Mutating a nanobody against a bacterial ABM domain

The target was an ABM domain-containing protein from Chloroflexota.

Target sequence: MYFGTVARLHLKPNMLDRFFAYGEEQQRRTDISGGVAMIVFQSDTDPLEIYLVVVAESEEQYRAQAASPEQHQEYLRMREMLQADPEWHDGQVLFAEFPPT

Starting nanobody, numbered sequentially: QVQLQESGGGLVQAGGSLRLSCAASGHTVSDLHVGWFRQAPGKEREFVGAIRALSSSTSYADSVKDRFTISRDNAKNTVYLEMNNLKPEDTAVYYCAARFGFGVNLARPEDYAYWGQGTQVTVSS

Nothing here was measured in a lab: every structure and every mutation's effect is a computer prediction.

The first variant was G103P, in the nanobody's CDR3, where glycine only grazed the target's W88. It was predicted to bind more tightly and became the current lead. Proline packed against the target's Y75 and W88 and made a backbone hydrogen bond to W88, while neighboring F102 traded target contacts Y62 and A66 for E74 and M78. The ring probably stiffened the loop while adding nonpolar surface.

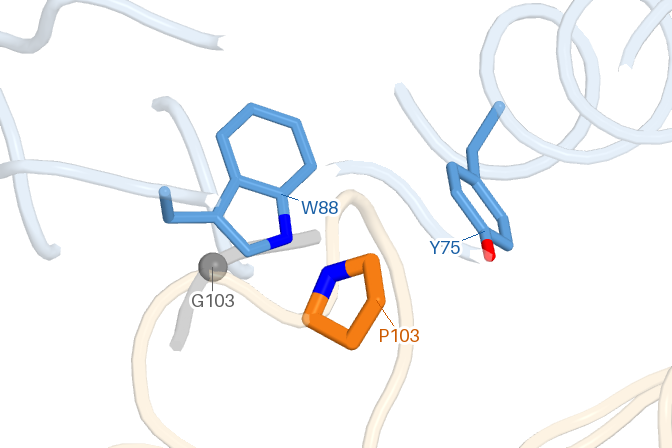
G103P beside the target's Y75 and W88, with the old side chain gray, the new one orange and target residues blue. Dashes in these pictures mark polar contacts in a single prediction; the description keeps to bonds found in a majority of the models.

Next came S55G, S56D and S57P in CDR2. S55 and S57 had hydrogen-bonded to the target's loop residue D85, while S56 had no consistent partner. A predicted gain made this the current lead. D56 bonded to D85 through its backbone, despite their like charges, and the nanobody's R52 gained a salt bridge to D85. The three mutations may have reshaped the turn together.

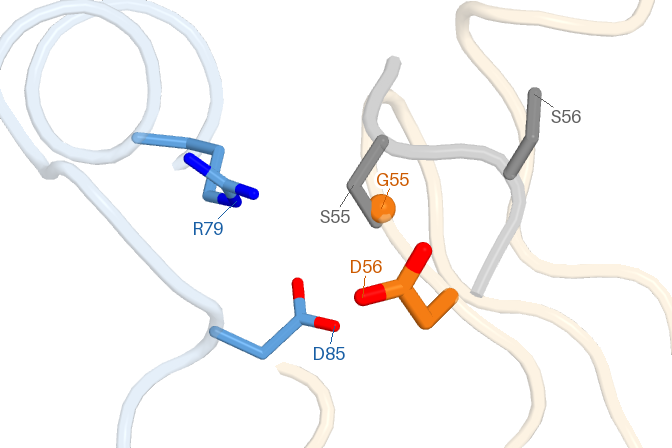
S55G and S56D near the target's R79 and D85.

G55E was paired with F100Y. G55 had brushed the target's R79 and D85, and F100, in CDR3, had rested on its helical P69 and H72. The predicted loss was large. Y100 added the target's S68, but E55 found no stable partner, and D56's backbone bond and P103's packing on W88 disappeared. Glutamate may have disturbed the turn, though either mutation could have been responsible.

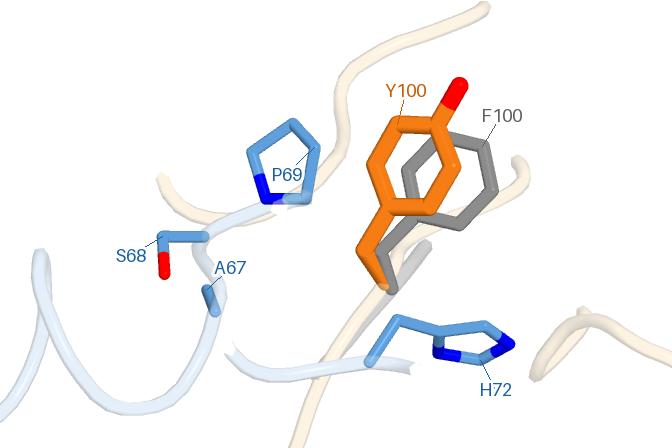
F100Y with the target's A67, S68, P69 and H72.

H33Y changed a CDR1 histidine that lay against the target's Y75. This variant was predicted to bind much more weakly and could not be placed reliably on the target. The larger ring may not have fitted.

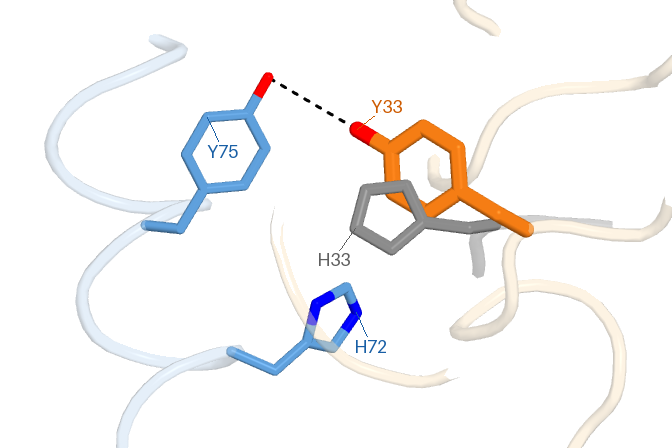
H33Y beside the target's H72 and Y75.

R99P, F100Y and N105D all fell in CDR3, where the old residues touched the target's A67, its P69 and H72, and, faintly, its R63, respectively. Predicted binding dropped sharply, leaving the binding position uncertain. Proline might have distorted the loop, but its effect was not isolated.

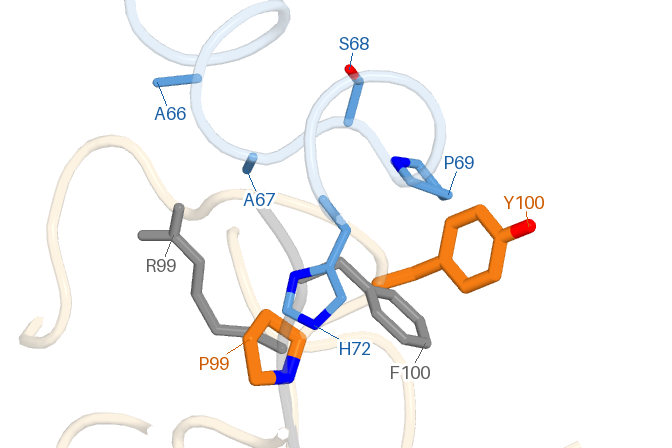
F100Y and R99P, overlaid on the lead's pose, near the target's A67, P69 and H72.

Another variant combined D31S, F100L and F102G. On the target, D31 had contacted H72 and L76, F100 had covered P69 and H72, and F102 had nestled among Q71, E74, Y75, M78 and W88. The result was a large predicted loss, with no dependable model of the complex. Removing the well-surrounded F102 ring seemed the likeliest cause.

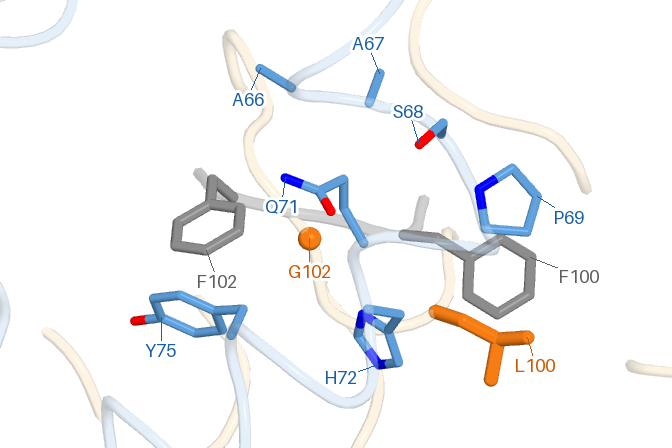
F102G and F100L, overlaid on the lead's pose, near the target's P69, Q71, H72 and Y75.

D56Y replaced the aspartate whose backbone bonded to the target's D85. Binding was predicted to be far weaker, and no convincing arrangement emerged. Since the mutation removed a like-charge pairing, the contacts did not explain this; perhaps the turn needed a compact residue.

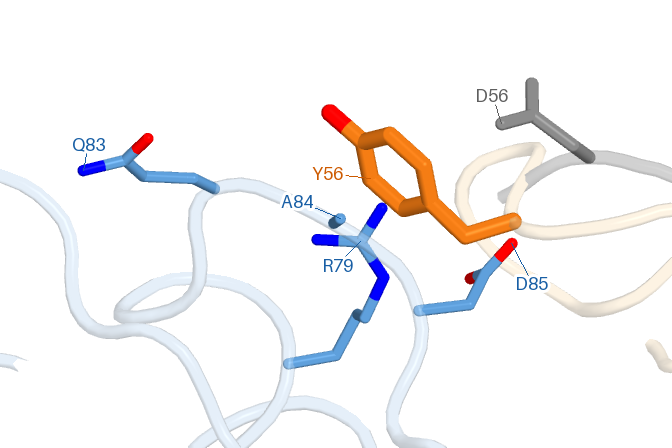
D56Y, overlaid on the lead's pose, near the target's R79 and D85.

L54R and F100L were then tried together. L54 had leaned on the target's L76 and R79, with a backbone bond to R79, and F100 on its P69 and H72. The pair was predicted to bind more tightly and became the current lead. R54 kept L76 and the backbone bond but stopped packing against R79, while L100 kept both partners. Leucine evidently sufficed there, but no new contact explained the gain.

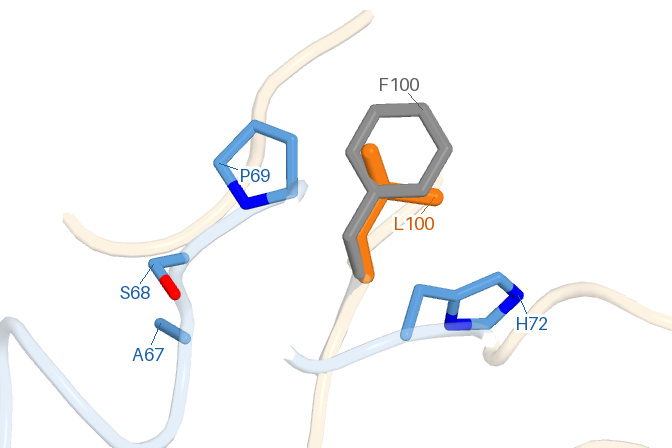
F100L with the target's A67, S68, P69 and H72.

R99F and L100I altered the residues lying against the target's A67 and its P69 and H72, respectively. A steep predicted loss followed, and the binding position was unresolved. Isoleucine branches close to the backbone and may have crowded the loop, as might the new phenylalanine.

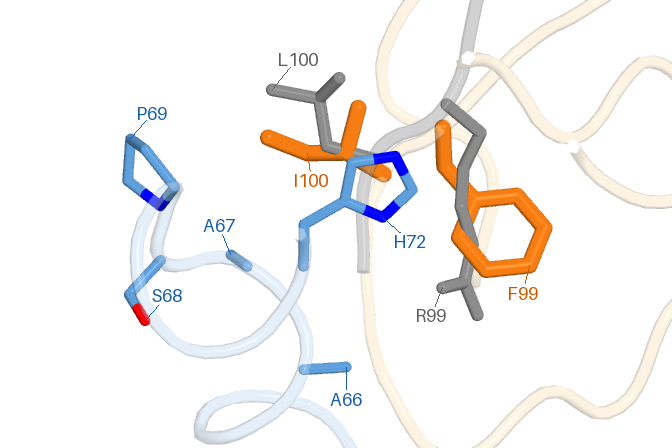
L100I and R99F near the target's A67, P69 and H72.

L100I appeared again with D31L and P103L. The old residues had touched the target's P69 and H72, its H72 and L76, and its Y75 and W88, in that order. This variant was predicted to bind far more weakly, with no trustworthy placement. Losing proline's rigidity was one possible reason among several.

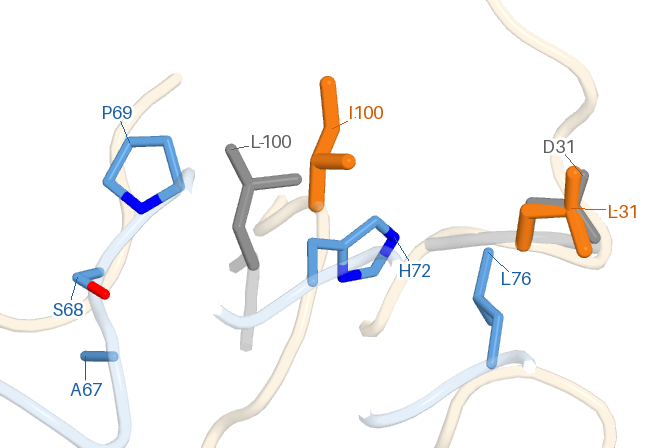
L100I and D31L, overlaid on the lead's pose, near the target's P69, H72 and L76.

R52S, P103V and V104H changed the arginine paired with the target's D85, the proline on its Y75 and W88, and the valine against its Y62, A66 and W88. The predicted loss was large. S52 hydrogen-bonded to D85, V103 kept the backbone bond to W88, and H104 bonded to the target's R63 and D90. These polar contacts apparently could not replace the salt bridge, the lost nonpolar packing and two vanished CDR2 backbone bonds.

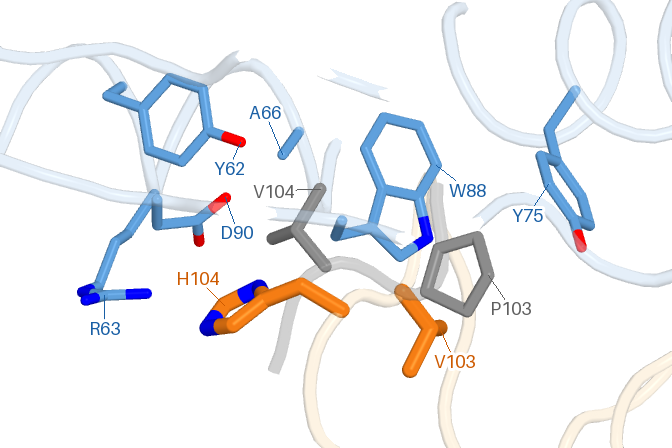
V104H and P103V among the target's Y62, R63, Y75, W88 and D90.

G55S restored the original serine where glycine skimmed the target's R79 and D85. Predicted binding became much weaker. Serine hydrogen-bonded to D85, but the backbone bonds from R54 to R79 and from D56 to D85 were lost. The latter had also vanished in the G55E variant, suggesting that the remodeled turn needed a backbone shape that glycine adopts most easily.

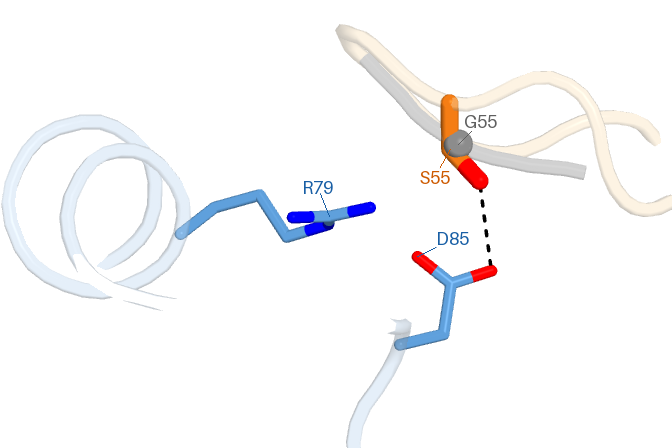
G55S near the target's R79 and D85.

D31L, A53M and G101Q spanned all three CDRs. D31 and G101 had made backbone bonds to the target's H72, and A53 had lightly touched its Y75, L76 and R79. They gave a large predicted loss and no reliable complex. Longer side chains at 53 and 101 may have lacked room against the helix.

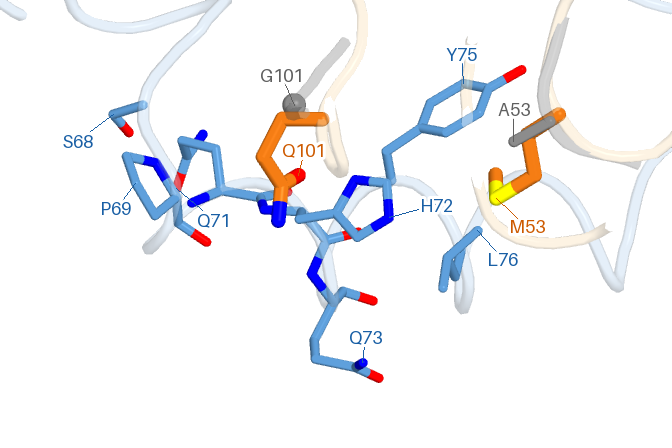
G101Q and A53M, overlaid on the lead's pose, near the target's H72, Y75 and L76.

P103I and V104I changed two residues that shared the target's W88, with P103 also on Y75 and V104 on Y62 and A66. The nanobody was predicted to bind much more weakly, and its position was uncertain. Both replacements were hydrophobic, so shape probably mattered more than greasiness.

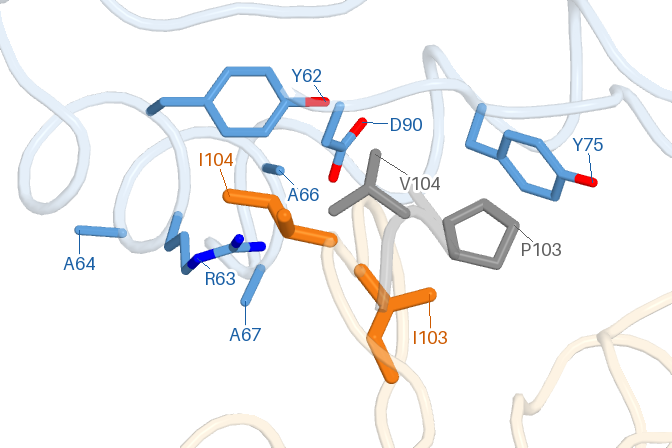
V104I and P103I, overlaid on the lead's pose, near the target's Y62, A66 and Y75.

R52Q, F102Y and D111R touched the salt bridge to the target's D85, the ring between its Y75, M78 and W88, and a contact with its A67. Predicted binding fell a long way, without a credible placement. The neutralized charge, added hydroxyl or reversed charge could each have contributed.

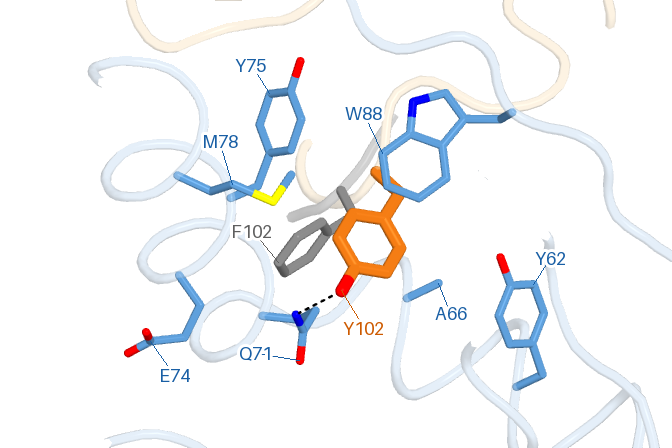
F102Y among the target's Y62, Q71, Y75, M78 and W88.

F102W and P103W replaced the two neighbors that both packed against the target's Y75 and W88. This brought a large predicted loss and no well-defined complex. Two tryptophans were probably too bulky for the site.

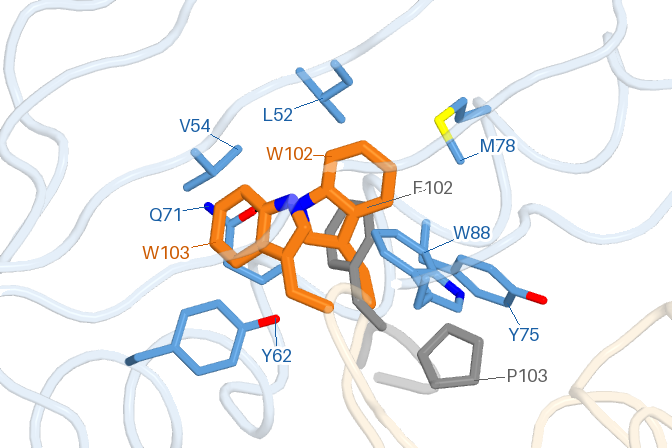
F102W and P103W near the target's Y62, Y75, M78 and W88.

F102R and P103G changed those same neighbors on the target's Y75 and W88. The variant was predicted to bind far more weakly. R102 hydrogen-bonded to the target's Y62 and Q71 but no longer packed on Y75 or M78, and G103 scarcely reached W88. Reversing the earlier proline gain likely hurt, and a charge may have suited this largely nonpolar pocket poorly.

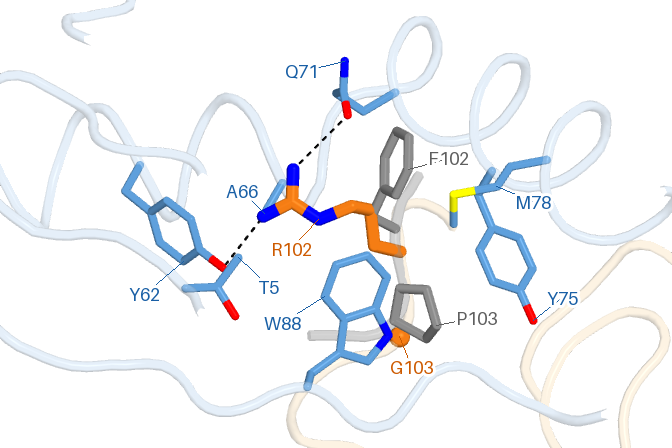
F102R and P103G near the target's Y62, Q71, Y75 and W88.

The best design overall carried L54R, S55G, S56D, S57P, F100L and G103P. It was predicted to bind much more tightly than the starting nanobody, with a confidently modeled interface.

Final sequence: QVQLQESGGGLVQAGGSLRLSCAASGHTVSDLHVGWFRQAPGKEREFVGAIRARGDPTSYADSVKDRFTISRDNAKNTVYLEMNNLKPEDTAVYYCAARLGFPVNLARPEDYAYWGQGTQVTVSS

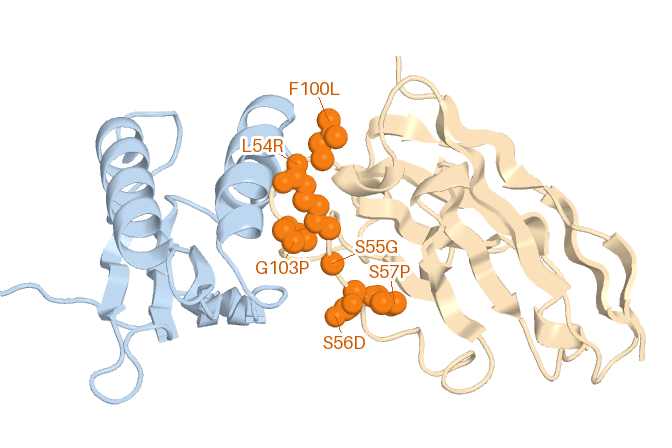
The whole final complex, with the target pale blue, the nanobody pale orange and the changed side chains as orange spheres.

Against this target, the predictions favor a snug, nonpolar CDR3: leucine at 100 on the target's P69 and H72, glycine at 101, phenylalanine at 102 among its Y75, M78 and W88, proline at 103 and valine at 104. They also favor histidine at 33 against the target's Y75, and a CDR2 in which R52 pairs with the target's D85 while G55 appears to let R54 and D56 make backbone bonds to R79 and D85.

The evidence from single mutations is clearest for keeping P103 and G55 and for avoiding tyrosine at 33 and 56. Combined mutations argue, less directly, against extra bulk or charge at 102 to 104, and against trading close packing and backbone bonds for new side-chain hydrogen bonds.